Fitting an antibody to a PPOX class F420-dependent oxidoreductase

An arginine-rich surface poses a chemical problem for a binder. Each arginine offers a positive charge to pair with and a long side chain to pack against, but burying a charged group means stripping away its water. The site here, on a PPOX class F420-dependent oxidoreductase from Actinomycetota, mixes such arginines with polar and hydrophobic residues. All structures and binding effects described below are predicted by computation, and none has been measured at the bench.

Target sequence: MPSIDTDIATLSRSRYAVLRTYRRDGSPVDTPIWFVIEGRTALFRTKIGPKTRRLQARGDVQLTACDHRGTPQGAAVPGRARMLSGDEAQHGNTTLHRRYGWQWNIVPLLKIPGVTNVHRELPLREKLRRARHRGLWPDSAIVAVDL

Starting antibody Fv: VH: QVQLQQSGAELVKPGASVKLSCKASGYTFTDYDMYWVKQRPGQGLEWIGEIYPFNGSTNFNEKFKSKATLTVDKSSSTAYMQLSSLTSEDSAVYYCTRNAASRYWGQGTLVTVSA VL: DIQMTQSPASLSVSVGETVTITCRASENIGDELAWYQQKQGKSPQLLVYAADNLADGVPSRFSGSGSGTQYSLKINSLQSEDFGSYYCQHYLILPLTFGGGTKLEIK

A model of the two together, with the target as the first chain:
Amino acid sequence: MPSIDTDIATLSRSRYAVLRTYRRDGSPVDTPIWFVIEGRTALFRTKIGPKTRRLQARGDVQLTACDHRGTPQGAAVPGRARMLSGDEAQHGNTTLHRRYGWQWNIVPLLKIPGVTNVHRELPLREKLRRARHRGLWPDSAIVAVDL
Amino acid sequence: QVQLQQSGAELVKPGASVKLSCKASGYTFTDYDMYWVKQRPGQGLEWIGEIYPFNGSTNFNEKFKSKATLTVDKSSSTAYMQLSSLTSEDSAVYYCTRNAASRYWGQGTLVTVSA
Amino acid sequence: DIQMTQSPASLSVSVGETVTITCRASENIGDELAWYQQKQGKSPQLLVYAADNLADGVPSRFSGSGSGTQYSLKINSLQSEDFGSYYCQHYLILPLTFGGGTKLEIK
């Protein structure tokens, strides 16, 4: 079997992944994320909504590194998701902002087959206003995935 | 701990101007918008506008656009709101708050406009 | 501008009762809605954000619900410290607007 360290190395070379979360009935939901690896922990930012509710109910997830077109770059890596708060969330947001800065504006443009773009419904004016901010928007959450 | 400390109560005459302050501590001041909110006695809450301390960019509720001027001093982590041409309708408590849906509010500054 | 219509304007209730306050937006606000409690002479305090997320430190007897244009705040087993005013606010697009408020009085 491929080693977890080899799979984590593949993840750390990618900036995009498909996150698999699960509904209460066990059915999977795949969504794109933009993430950063710190050691054995993946960090990503997401809008509070169905994805975060699934994570709160059930923390087991899978990450599959992908390119900007959604093509898998490696095997699905199992992980345990947890929602960050307080200082941990601020650190995670700063890390993501430092890594991705101006690139936050292109995440809503990613069209990955079979996944939903979580930022599509915001008006463009509001997206641009929020994208300039370095602080965490109230409806945004920072998620850590322990691999 | 995040704190927003506002300046003290003001008693002013009609036609004057007043400058209110909101000193922020416990977070990176330039990372978040500062919002200002008005509340007249026995009345609801009205959003006045916002300022982004990183670059001073502002957005206003159209109702307050000619009444309020928002500025910041990044070196002291302090936001300011100047209210001009005061009338009795400007008598209110004014709050600063960090961003939307905020846990962090200043204690409020009472402005009383009296002849 | 998005208008927020809040009801009822006031309630007089007893400790231990359950209350529901409603807020209607003039257009879909995508669950970007907050609820605040304001006690006499104090700053507003956040109860709920993102329509149904309880802010840290808020008792579990408070809950938010709704979607689209219709939202509610529910207080189960009302306590004496819950009296005061309650406001909804959307934060989808500028300008931000509040509901008219609900004054909750304890019998």

Heavy-chain residues carry the prefix H:, light-chain residues carry L:, and target residues have no prefix. Numbering runs sequentially along each chain. Each mutant is made from and compared with the baseline, the best design so far.

Mutant 1. L:I93D puts an aspartate in CDR-L3, where the isoleucine rests against Pro123. Predicted binding is greatly reduced, and the starting design remains the baseline. The mutant has no reliable modelled pose, but a likely explanation is that a charged group makes a poor substitute for hydrocarbon beside a proline ring.

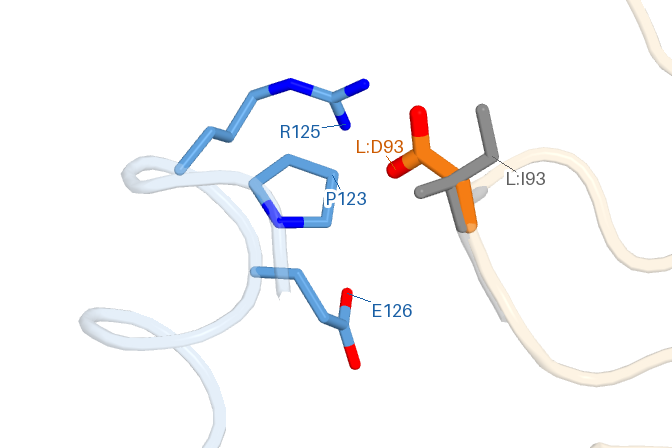
L:I93D is overlaid on the earlier design's pose, with the old side chain gray, the new one orange, and target residues Pro123, Arg125 and Glu126 blue. Throughout, dashed lines are the polar contacts of just the one model drawn; some don't hold up in repeat predictions, and the text doesn't count them.

Mutant 2. H:D33E lengthens a CDR-H1 acid that forms salt bridges with Arg129 and Arg132 and both hydrogen-bonds to and packs against His133. The change is predicted to impair binding and is dropped. Its new contacts are uncertain. Since the charge is conserved, the extra methylene probably misplaces the carboxylate or crowds its neighbours.

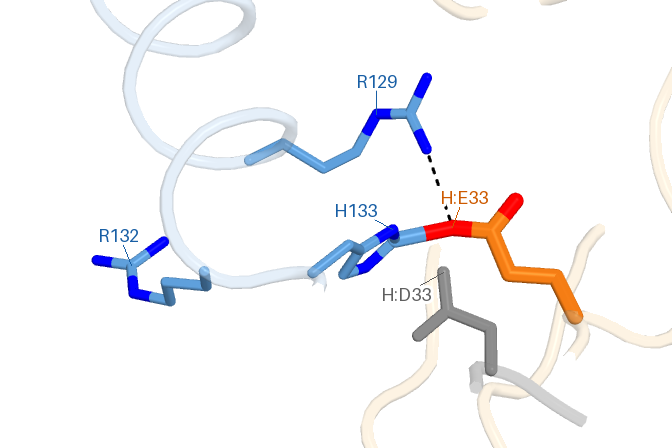
H:D33E is shown with Arg129, Arg132 and His133.

Mutant 3. H:D33F replaces the same aspartate, the partner of Arg129, Arg132 and His133, with phenylalanine. This is predicted to be very harmful, so the aspartate stays. No dependable pose emerges, though a bulky ring unable to make ordinary hydrogen bonds plausibly fits badly among these polar groups.

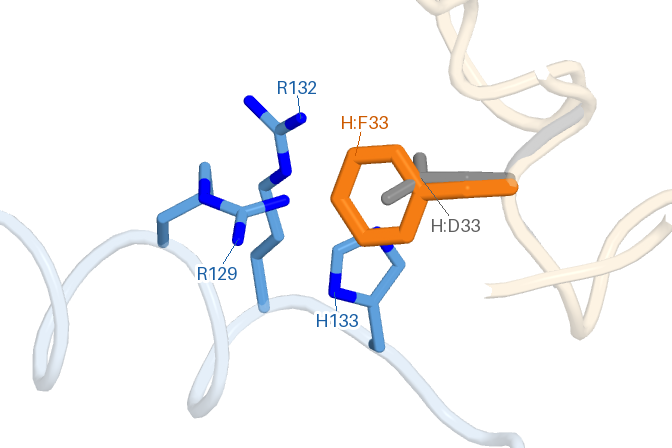
H:D33F is overlaid on the earlier design's pose beside Arg129, Arg132 and His133.

Mutant 4. L:N53W places tryptophan in CDR-L2, where the asparagine only grazes Ile48. Predicted binding is improved, and this mutant becomes the baseline. The indole lies against Ile48, Thr52, Arg53, Gln56 and Met83. Elsewhere, H:Asn99 and L:Tyr49 gain packing with Pro138, while the H:Tyr32 hydrogen bond to Gln90 is lost, as is the packing of H:Ala100 on Trp137 and L:Glu32 on Asp139. The gain probably comes from the broad ring covering nonpolar surface that asparagine leaves exposed.

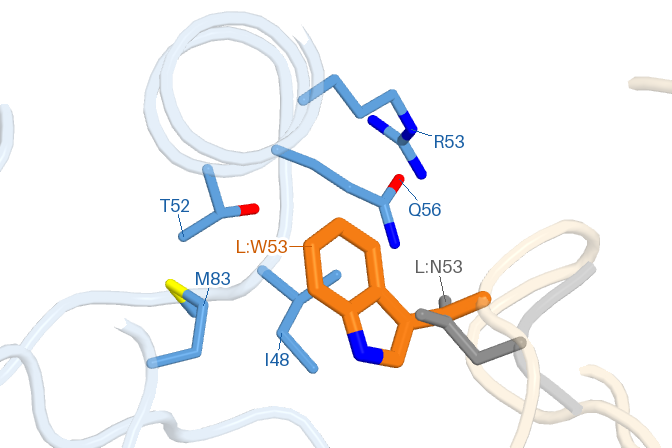
L:N53W is shown with Ile48, Thr52, Arg53, Gln56 and Met83.

Mutant 5. L:W53E exchanges that tryptophan, which covers the patch around Ile48 and Met83, for glutamate. The change is predicted to impair binding severely, and tryptophan is kept. The mutant cannot be placed with confidence. Any attraction to Arg53 apparently falls well short of repaying the lost packing.

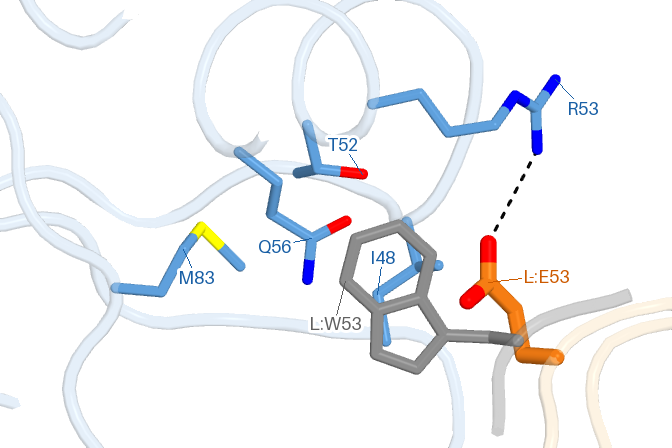
L:W53E is shown with Ile48, Thr52, Arg53, Gln56 and Met83.

Mutant 6. H:N99H and L:Y91N alter CDR-H3 and CDR-L3 together. H:Asn99 touches Pro138, while L:Tyr91 packs against and hydrogen-bonds to Asp139 and makes a backbone hydrogen bond to Arg130. Predicted binding is sharply reduced, and neither change is kept. There is no trustworthy pose to inspect. Crowding near Pro138 or loss of the tyrosine's hold on Asp139 could be responsible, but the effects cannot be separated.

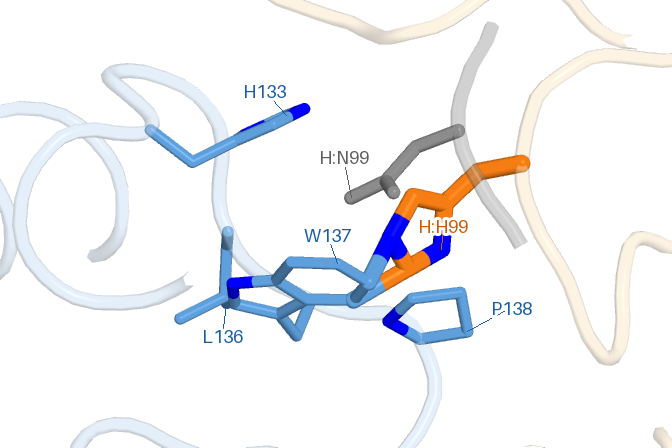
H:N99H is shown with His133, Leu136, Trp137 and Pro138.

Mutant 7. H:Y35R replaces a CDR-H1 tyrosine that hydrogen-bonds to Arg129, and L:G30E replaces a CDR-L1 glycine with no persistent target contact. Together they are predicted to be very harmful, leaving the baseline as it is. The new contacts are unresolved. An arginine facing Arg129 may be repelled, and the light-chain loop may need glycine's flexibility, but neither change is tested alone.

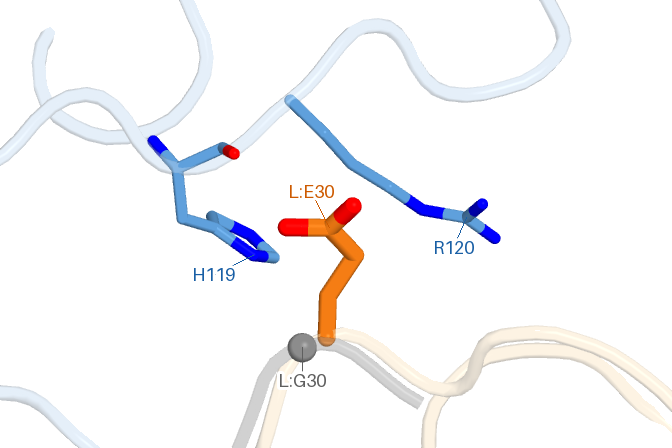
L:G30E is shown with His119 and Arg120.

Mutant 8. H:Y52D puts an acid in CDR-H2, where the tyrosine leans on Arg132 and hydrogen-bonds to its backbone. Predicted binding is essentially unchanged, and the baseline keeps tyrosine. The aspartate still packs against Arg132 and now forms a salt bridge with it. H:Tyr32 regains its hydrogen bond to Gln90, while H:Asn99 loses its packing on Pro138 and L:Asp56 loses a hydrogen bond to Ser85. These gains and losses seem to cancel.

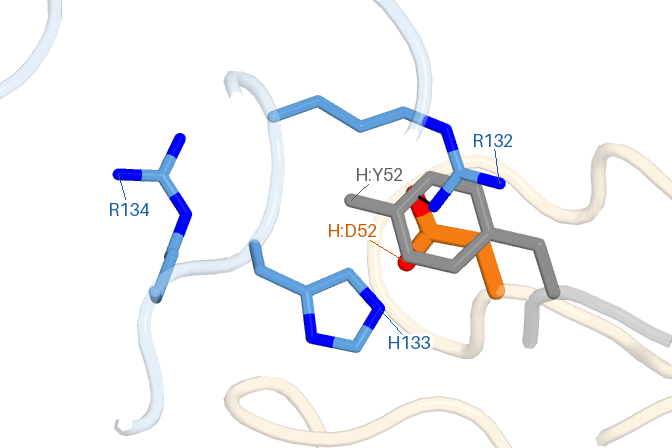
H:Y52D is shown with Arg132, His133 and Arg134.

Mutant 9. H:D31N neutralizes a CDR-H1 residue that packs against Arg134 and shares a backbone-to-backbone hydrogen bond with Gly135. The change is predicted to be harmless, but offers no advantage and is not adopted. Asparagine preserves those contacts, which suggests that they do not need the charge. Here too, the H:Tyr32 bond to Gln90 returns and the L:Asp56 bond to Ser85 disappears.

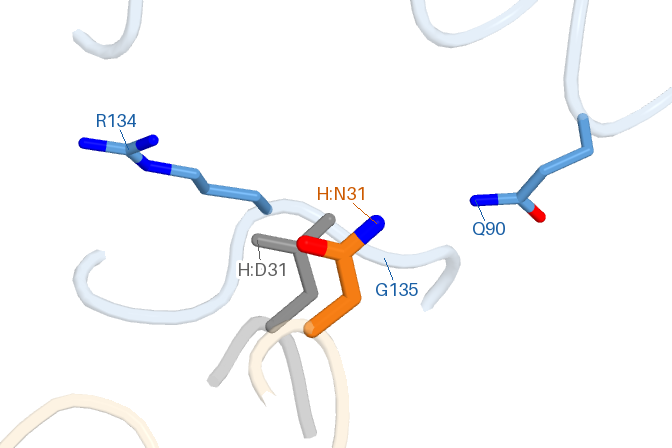
H:D31N is shown with Gln90, Arg134 and Gly135.

Mutant 10. H:G26A adds a methyl group to a CDR-H1 glycine that just brushes Gln90. Predicted binding is about the same, so glycine stays. The alanine makes no lasting contact with the target, and the position is probably too peripheral for so small a change to matter.

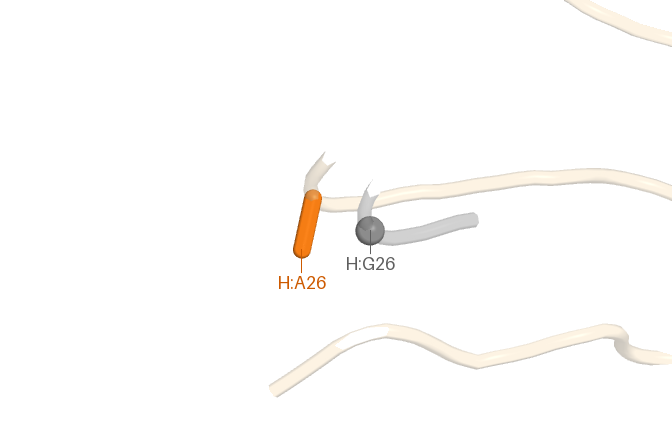
H:G26A is shown with no target residue near enough to draw.

Mutant 11. L:W53D substitutes aspartate for the tryptophan lying across Ile48, Thr52, Arg53, Gln56 and Met83. Predicted binding is greatly reduced, and the change is discarded. The pose is uncertain, but the result echoes that of glutamate: this patch appears to reward broad coverage more than a charge complementary to Arg53.

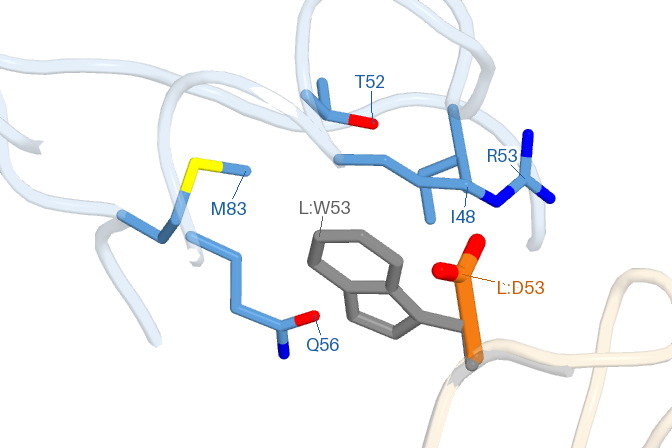
L:W53D is overlaid on the earlier design's pose beside Ile48, Thr52, Arg53, Gln56 and Met83.

Mutant 12. H:N59D changes a CDR-H2 asparagine in marginal contact with Arg125 and Arg129, while L:Y49H changes a framework tyrosine packed against Ile48 and Pro138. The pair is predicted to improve binding, and both enter the baseline. H:Asp59 forms a salt bridge with Arg125, and L:His49 hydrogen-bonds to Asp139. L:Ala50 gains packing on Asp139 and L:Ile93 on Pro123, although H:Asp33 and H:Glu50 give up their salt bridges to Arg132. Either new polar contact could explain the gain, so neither change can be credited alone.

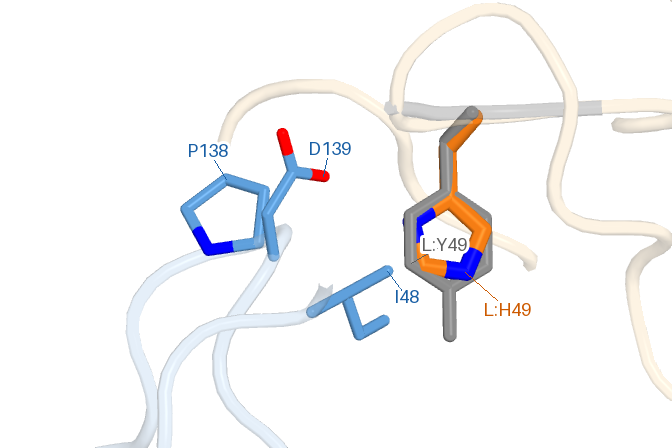
L:Y49H is shown with Ile48, Pro138 and Asp139.

Mutant 13. L:L94V shortens a CDR-L3 side chain that rests on Arg129. This is predicted to be harmful, and leucine is retained. Valine still touches Arg129 and adds a backbone hydrogen bond to Glu126, so the contacts alone do not explain the loss. Leucine's longer reach may give a closer fit against the arginine.

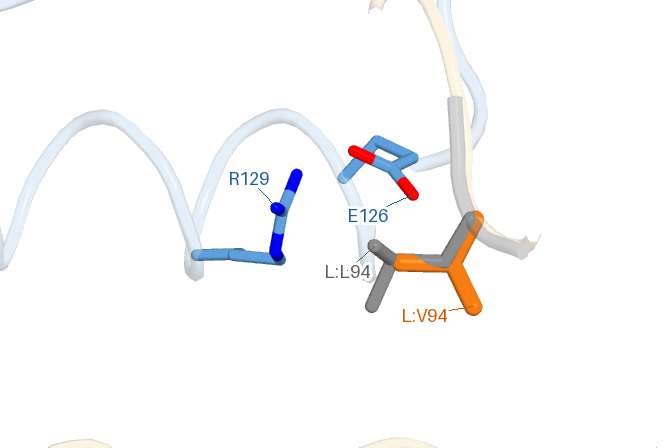
L:L94V is shown with Glu126 and Arg129.

Mutant 14. L:D52Q replaces the CDR-L2 aspartate that forms a salt bridge with Arg53. Predicted binding is reduced, so the baseline keeps its acid. Glutamine still hydrogen-bonds to Arg53, but a neutral amide probably holds this arginine less firmly than a carboxylate does.

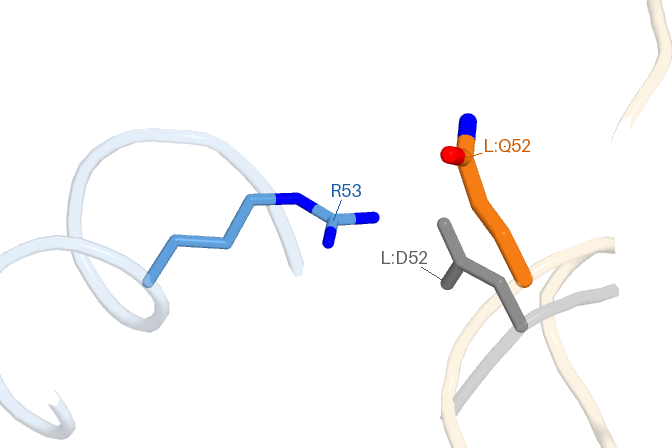
L:D52Q is shown with the target's Arg53.

Mutant 15. H:E50A removes a CDR-H2 carboxylate that is paired with Arg129. The change is predicted to be roughly neutral and is not carried forward. Alanine has no stable contact with the target. The salt bridge may do little more than repay the cost of desolvating it, or it may be redundant, since H:Asp33 also pairs with Arg129 in the baseline.

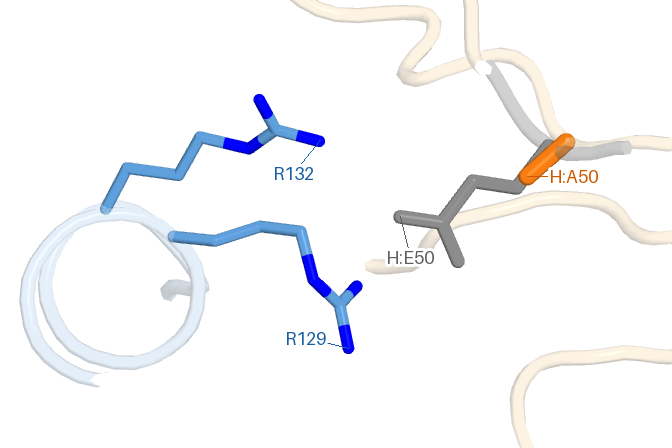
H:E50A is shown with Arg129 and Arg132.

Mutant 16. H:D31T is combined with L:W53I. In the current baseline, H:Asp31 packs against Arg134, forms a salt bridge with it and keeps its backbone bond to Gly135, while L:Trp53 covers the Ile48 patch. The combination is predicted to impair binding strongly and is set aside. No reliable pose is available. Given the other replacements of L:Trp53, loss of the indole is a reasonable suspect, but threonine may contribute too.

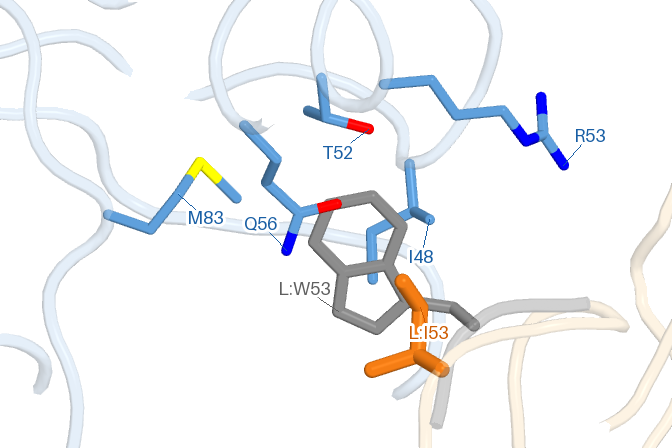
L:W53I is shown with Ile48, Thr52, Arg53, Gln56 and Met83.

Mutant 17. H:D33H replaces the aspartate that now pairs with Arg129 and both packs against and hydrogen-bonds to His133. The change is predicted to be helpful and joins the baseline. Histidine gives up the salt bridge but keeps the interactions with His133, which also gains packing from H:Tyr32 and a hydrogen bond from H:Asn99. L:Tyr91 loses its backbone bond to Arg130. A compact, polar ring may fit His133 in a way that neither flexible glutamate nor nonpolar phenylalanine can, although those mutants come from an earlier baseline in which H:Asp33 also pairs with Arg132.

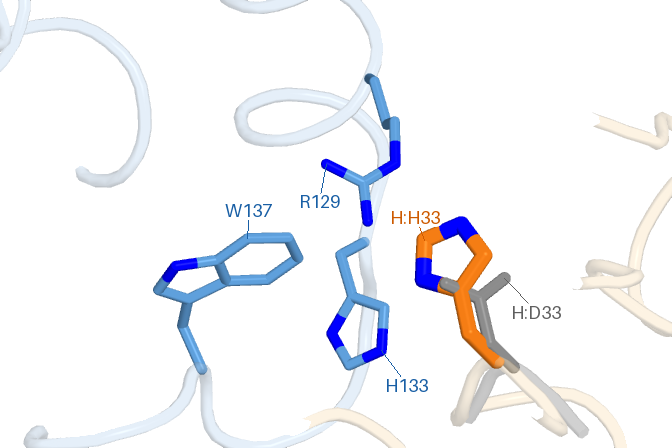
H:D33H is shown with Arg129, His133 and Trp137.

The best design overall is mutant 17, which carries H:D33H, H:N59D, L:Y49H and L:N53W. Its predicted binding is greatly improved over the start, and its interface is modelled with moderate confidence.

Final Fv: VH: QVQLQQSGAELVKPGASVKLSCKASGYTFTDYHMYWVKQRPGQGLEWIGEIYPFNGSTDFNEKFKSKATLTVDKSSSTAYMQLSSLTSEDSAVYYCTRNAASRYWGQGTLVTVSA VL: DIQMTQSPASLSVSVGETVTITCRASENIGDELAWYQQKQGKSPQLLVHAADWLADGVPSRFSGSGSGTQYSLKINSLQSEDFGSYYCQHYLILPLTFGGGTKLEIK

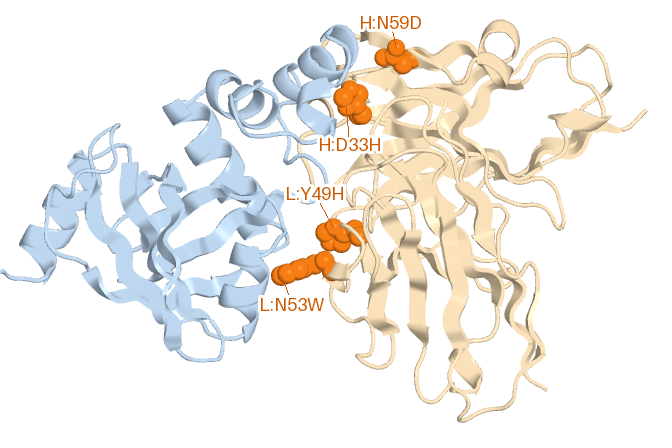
The whole final complex is shown with the target pale blue, the binder pale orange, and side chains that differ from the start as orange spheres.

Against this target, the predictions favor a broad aromatic side chain, L:Trp53, over the Ile48 and Met83 patch, with the acid L:Asp52 beside it to meet Arg53. They favor a compact hydrogen-bonding ring, H:His33, against His133, and the hydrophobic L:Ile93 and L:Leu94 against Pro123 and Arg129. H:Asp59 and L:His49, reaching Arg125 and Asp139, are favored as a pair. H:Gly26, H:Asp31, H:Glu50 and H:Tyr52 each tolerate the one replacement tested alone.

The predictions argue against acids in place of L:Trp53 or L:Ile93, glutamate or phenylalanine at H:33, glutamine at L:52 and valine at L:94. H:Tyr35, H:Asn99, L:Gly30 and L:Tyr91 are safest left alone, though that evidence comes only from paired changes. For all the arginines at this site, the predictions favor negative charge only at particular positions, supported by close packing and well-placed hydrogen bonds.